A helical tyrosine marks the binding site on this target, a DNA-binding protein from Microcystis. Its helix also presents a leucine and several charged side chains, and a nearby loop leads into another helix that extends the site.

Target sequence: MEGDSDRWAHLDIYEQKLTAKVREEYDQIMGNNQDILAIAAQYEISKIDIRRAKDYAFGSGVSRYQFFPEGLMVAAWRRLAGAQGNNLDRMFLNHEIYESDLVINRGFSQQQAHLLAQKQYPWSDSIQQTR

The starting design is a minibinder of 94 residues: SSRYDEFAEVLEEIVEDLKEELEKKGGKASPKERLIVKKFAEFYRRAKDIVERYKAGEITEEEADDELHKVKDEAEEFVRKVINRKRYSLFRFL

Every structure and binding outcome described here is computed rather than measured.

At the start, the binder's three helices gather around target Y14 and L18, while its C-terminal loop runs past target F68 and G71 to reach K21 and E25. Each round makes one or more replacements in the working design, the best binder up to that point.

## Round 1: R92->Y

The replacement R92->Y is predicted to be strongly beneficial. In the binder's terminal loop, R92 forms a salt bridge with target E25 but also lies near the like charge of target R78. Tyrosine hydrogen-bonds to target K21, E25 and R78 and rests against E25, G71 and A75. The gain probably comes from relieving repulsion while supplying a ring for packing and a hydroxyl that suits neighbours of either charge. Y92 enters the working design.

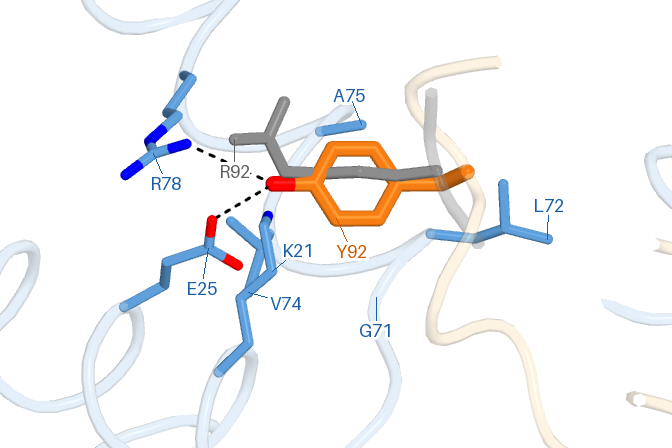
R92->Y, with the old side chain in gray, the new one in orange, and target residues including K21, E25, A75 and R78 in blue. Dashes in these pictures mark polar contacts in a single prediction; only those that persist from model to model count as bonds in the text.

## Round 2: R85->S/Y88->M

The variant R85->S/Y88->M is predicted to bind more weakly. Serine at loop position 85 gives up both a salt bridge to target E15 and packing on target F68. Binder Y88 touches target L18 and F68 and hydrogen-bonds to the L18 backbone, whereas methionine meets only target T19. Withdrawing both side chains from F68 may explain the loss, although their effects cannot be separated here. Neither replacement is kept.

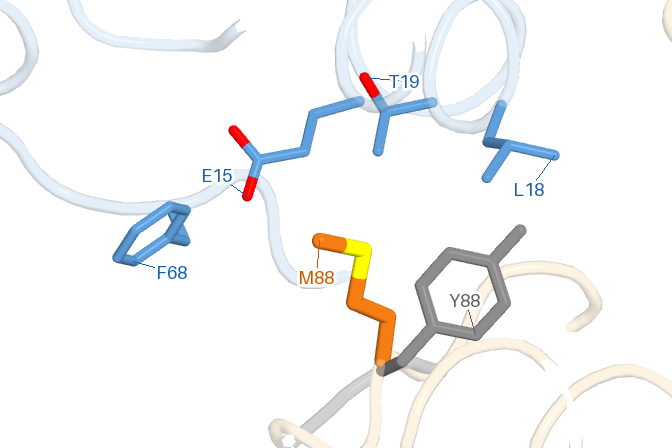
Y88->M beside target E15, L18, T19 and F68.

## Round 3: R85->I/Y92->W

Together, R85->I/Y92->W are expected to reduce affinity. Isoleucine stays against target E15 and F68 but cannot form the salt bridge. Tryptophan spreads over target K21, V22, E25, G71, V74 and A75, yet makes none of the tyrosine's hydrogen bonds. Both replacements trade polar interactions for nonpolar contact, apparently a poor exchange in at least one of the two places. The working design retains R85 and Y92.

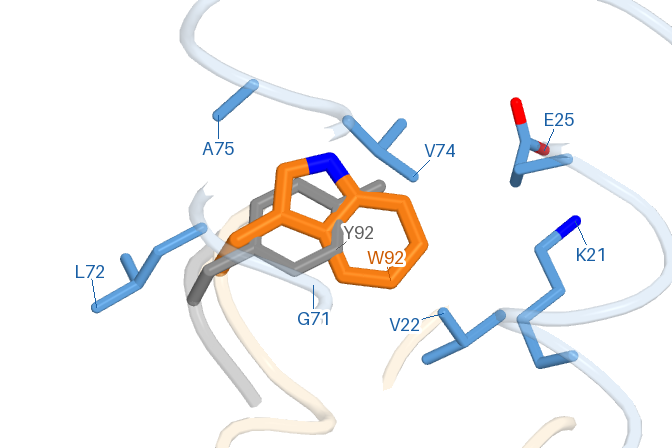
Y92->W among target K21, V22, E25, G71, V74 and A75.

## Round 4: F93->W/L94->E

At the binder's very end, F93->W/L94->E is predicted to be deleterious. Binder F93 lies against target K21, while the larger tryptophan finds no lasting partner. Glutamate gives the previously unengaged position 94 a salt bridge to target R79, but binder S89 loses its hydrogen bonds to the backbone of target G71 and L72. The new ion pair may not compensate for a less well seated loop. The pair is set aside.

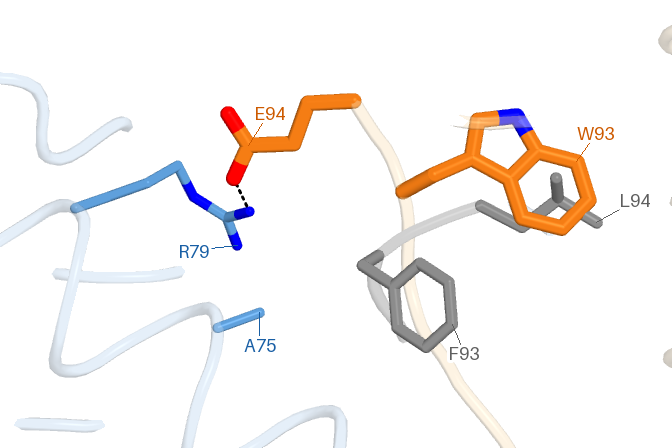
F93->W/L94->E near target A75 and R79, with the old binder superimposed on the new pose.

## Round 5: I83->F/Y88->Q

With I83->F/Y88->Q, the binder is predicted to bind much more tightly. In its third helix, I83 touches target E15 and F68; phenylalanine instead lies along target D12, Y14, E15 and L18. Binder I14 and L18 also gain contact with target L18. Glutamine at 88 gives up the tyrosine's packing and hydrogen bond, and only grazes the target.

Fuller packing around the target helix is a plausible cause, which would point to F83, but neither replacement is tested alone. Both are carried forward.

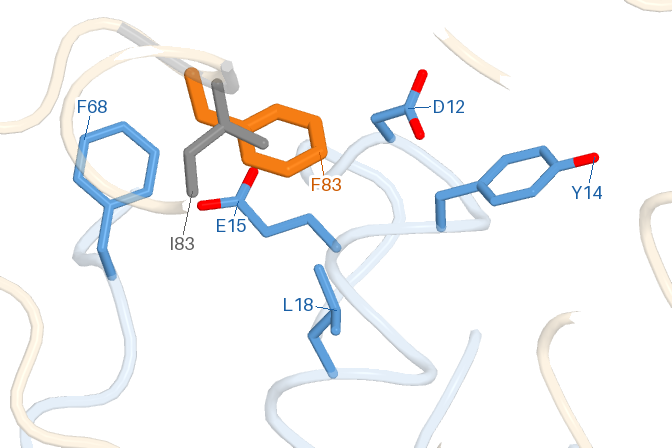
I83->F with target D12, Y14, E15, L18 and F68.

## Round 6: D17->A/Q88->V

The combination D17->A/Q88->V is expected to enhance affinity. In the binder's first helix, alanine touches target K17 just as aspartate does. In the loop, valine exchanges the glutamine's glancing contacts for packing on target F68, and binder S89 regains its hydrogen bonds to the backbone of target G71 and L72. A compact nonpolar residue at 88 may help seat the loop, while alanine may stabilize the helix. Both join the working design, with their separate shares unknown.

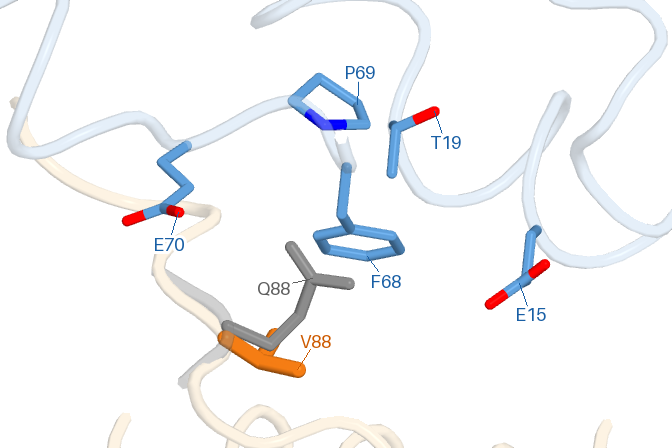
Q88->V near target E15, T19, F68, P69 and E70.

## Round 7: V10->E

The single replacement V10->E is predicted to be neutral. Valine and glutamate both pack on target K21 from the binder's first helix. Although glutamate brings the opposite charge to that lysine, it forms no salt bridge, which may be why it adds nothing. V10 stays.

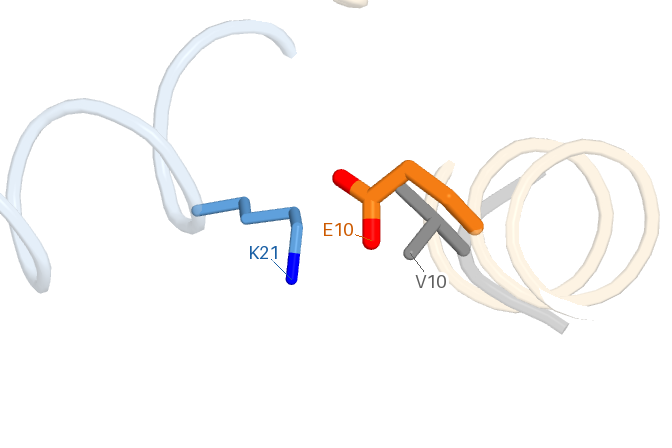
V10->E next to target K21.

## Round 8: L90->E

Weaker binding is predicted for L90->E. The loop leucine rests on target T19. Glutamate instead forms a salt bridge with target R131, makes backbone hydrogen bonds with E70 and G71, and touches L72. The whole binder shifts, losing the salt bridges from its E6 and E21 to target K21 and K17, respectively, and the contact of its V79 with target L18. These losses appear to outweigh the local gains, so a replacement has to be judged across the whole interface. The working design keeps L90.

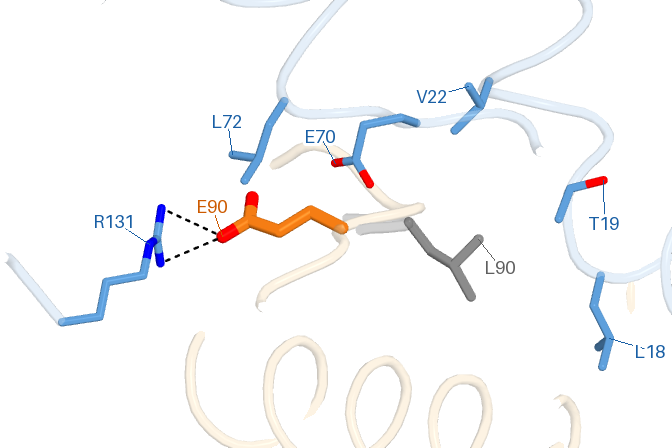
L90->E with target L18, T19, V22, E70, L72 and R131.

## Round 9: E33->D

Predicted affinity is essentially unchanged by E33->D. Aspartate preserves the charge at this position in the binder's second helix and, though shorter, still reaches target Y14. Binder F83 loses its contact with that tyrosine at no evident cost. E33 is retained.

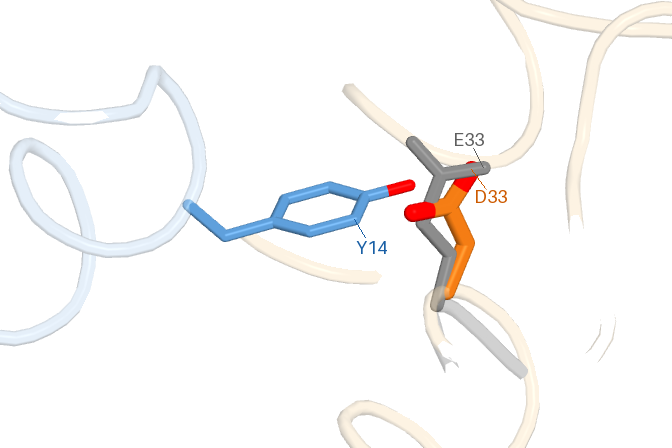
E33->D beside target Y14.

## Round 10: K86->Q

The K86->Q variant is predicted to bind about as tightly as the working design. The loop lysine only brushes target Q128, and glutamine has no persistent contact, so there seems little to lose. The replacement is not adopted.

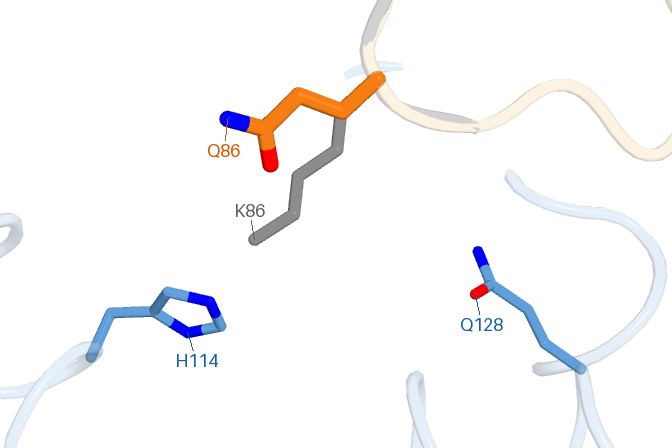
K86->Q with target H114 and Q128.

## Round 11: V10->N/K86->R

The pair V10->N/K86->R is expected to have little effect on affinity. Asparagine maintains the packing on target K21. Arginine hydrogen-bonds to target H114, and the neighbouring binder R87 gains a hydrogen bond to target S124. Such bonds at the edge of an interface compete with water, which may explain the lack of benefit. The working design stays as it is.

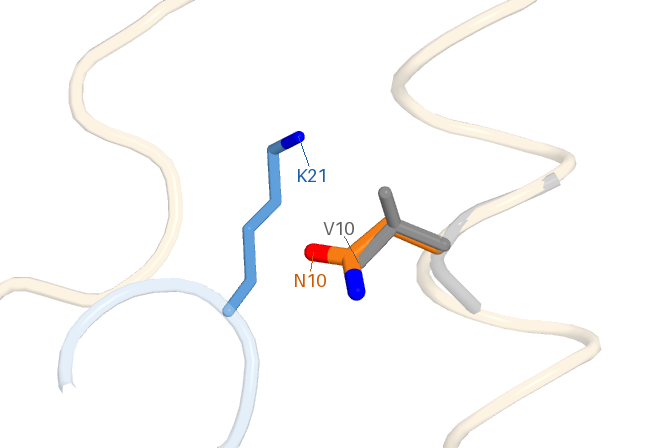
V10->N next to target K21.

## Round 12: F40->P

In the binder's second helix, F40->P is predicted to be neutral. Phenylalanine packs on target L18, which proline scarcely reaches; meanwhile binder E33 gains a hydrogen bond to target Y14. Other binder residues around that leucine may make the ring dispensable. Proline usually disrupts helices, however, and the contacts do not explain why it is tolerated here. F40 remains.

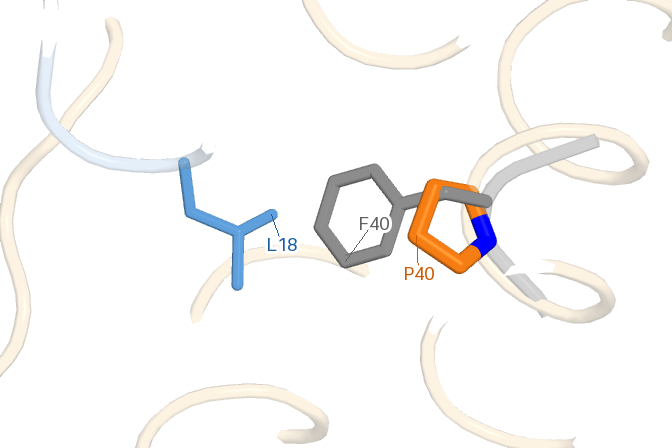
F40->P beside target L18.

## Round 13: E76->D/F93->E

No appreciable change in binding is predicted for E76->D/F93->E. Position 76, in the binder's third helix, has no regular target partner with either acid. Glutamate at 93 drops the contact with target K21, and the salt bridges from binder E6 and E21 also disappear. New packing of binder L90 on target L18 and binder Y92 on target R78 may compensate. Neither replacement is kept.

This result suggests that losing the F93 contact does not alone explain round 4, nor losing those salt bridges round 8.

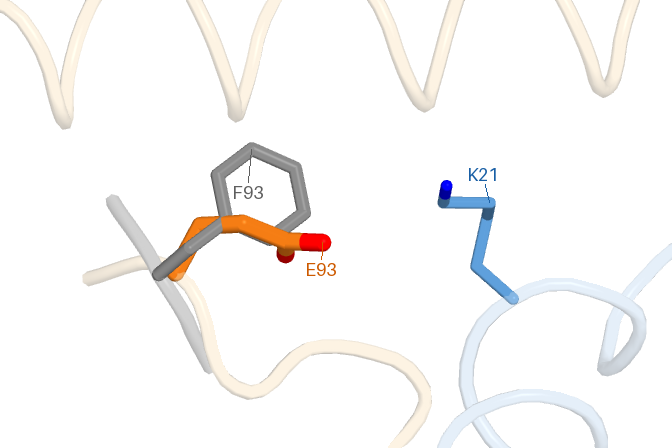
F93->E near target K21.

## Round 14: L22->I/K86->L

The replacements L22->I/K86->L are predicted to be neutral as a pair. In the binder's first helix, position 22 exchanges a backbone hydrogen bond to target Y14 for packing on the same residue. Leucine at 86 loses only the lysine's faint contact with target Q128. Both changes appear minor, and neither is carried forward.

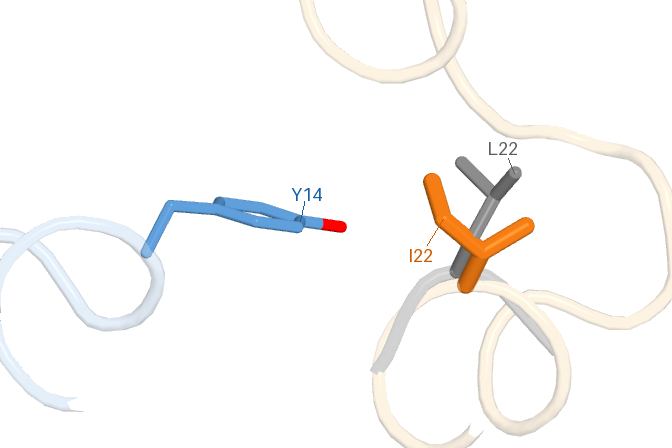
L22->I beside target Y14.

## Round 15: R85->V

On its own, R85->V is expected to leave affinity much the same. Valine keeps the loop's packing on target F68 while losing the salt bridge to target E15, so that bridge seems dispensable. By inference, the losses in rounds 2 and 3 may owe more to lost F68 packing and to Y92->W, respectively, although the working design has changed since then. R85 stays.

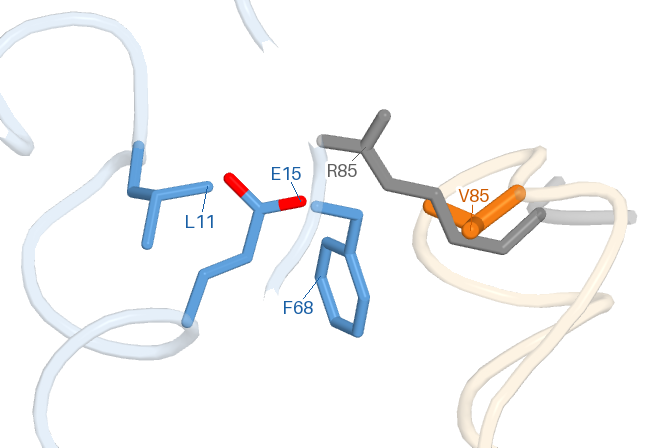
R85->V with target L11, E15 and F68.

## Round 16: V10->H/I14->L

A binder carrying V10->H/I14->L is predicted to bind about as well as the working design. Both first-helix positions keep their partners, histidine lying on target K21 and leucine on target L18. Binder F83 loses contact with target L18, but the remaining packing apparently suffices. The pair is not adopted.

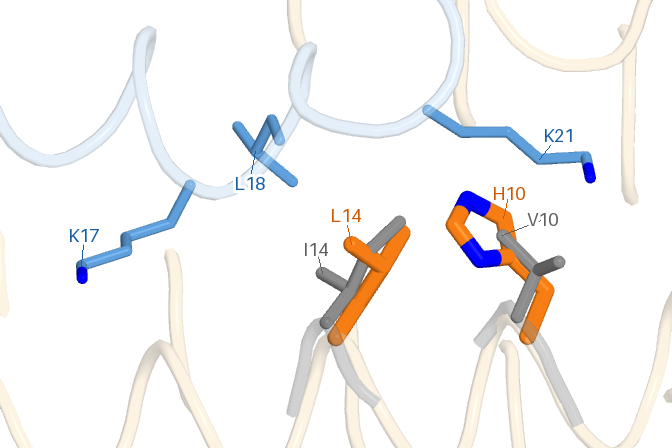
V10->H/I14->L alongside target K17, L18 and K21.

The best design overall is the working design from round 6. It differs from the start by D17->A/I83->F/Y88->V/R92->Y and is predicted to bind far more tightly, through a confidently modelled interface.

Final sequence: SSRYDEFAEVLEEIVEALKEELEKKGGKASPKERLIVKKFAEFYRRAKDIVERYKAGEITEEEADDELHKVKDEAEEFVRKVFNRKRVSLFYFL

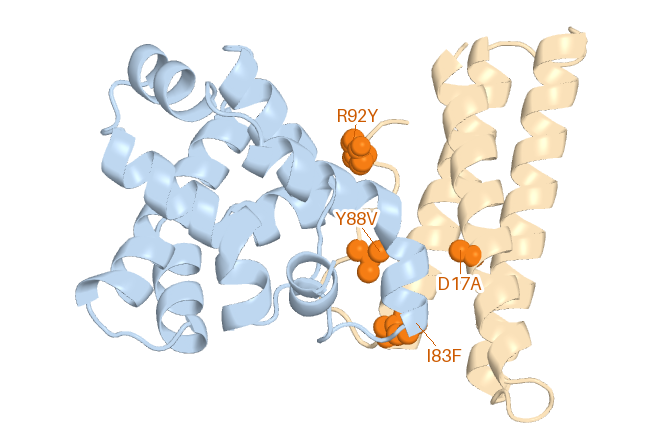
The whole final complex, with the target in pale blue, the binder in pale orange, and the side chains that differ from the start as orange spheres.

For this target, the predictions favor broad, largely nonpolar packing around its Y14 and L18. Binder F83 spans both, supported by binder I14, L18, I36, F40 and V79. They also favor tyrosine at binder position 92, a neutral ring that packs among target K21, V22, G71 and V74 and hydrogen-bonds to E25. Between these anchors, the favored loop places a compact nonpolar V88 on target F68, S89 against the backbone of target G71 and L72, and L90 on target T19. Only the benefit of Y92 is isolated; F83, V88 and the small helical A17 each arrive as half of a pair.

The predictions disfavor arginine at binder position 92, close to target R78, and glutamate at binder position 90. They also disfavor the loop pairs R85->S/Y88->M, R85->I/Y92->W and F93->W/L94->E. Binder positions 10 and 86 accept varied side chains, and extra salt bridges or hydrogen bonds at the margins of the site bring no predicted gain in affinity.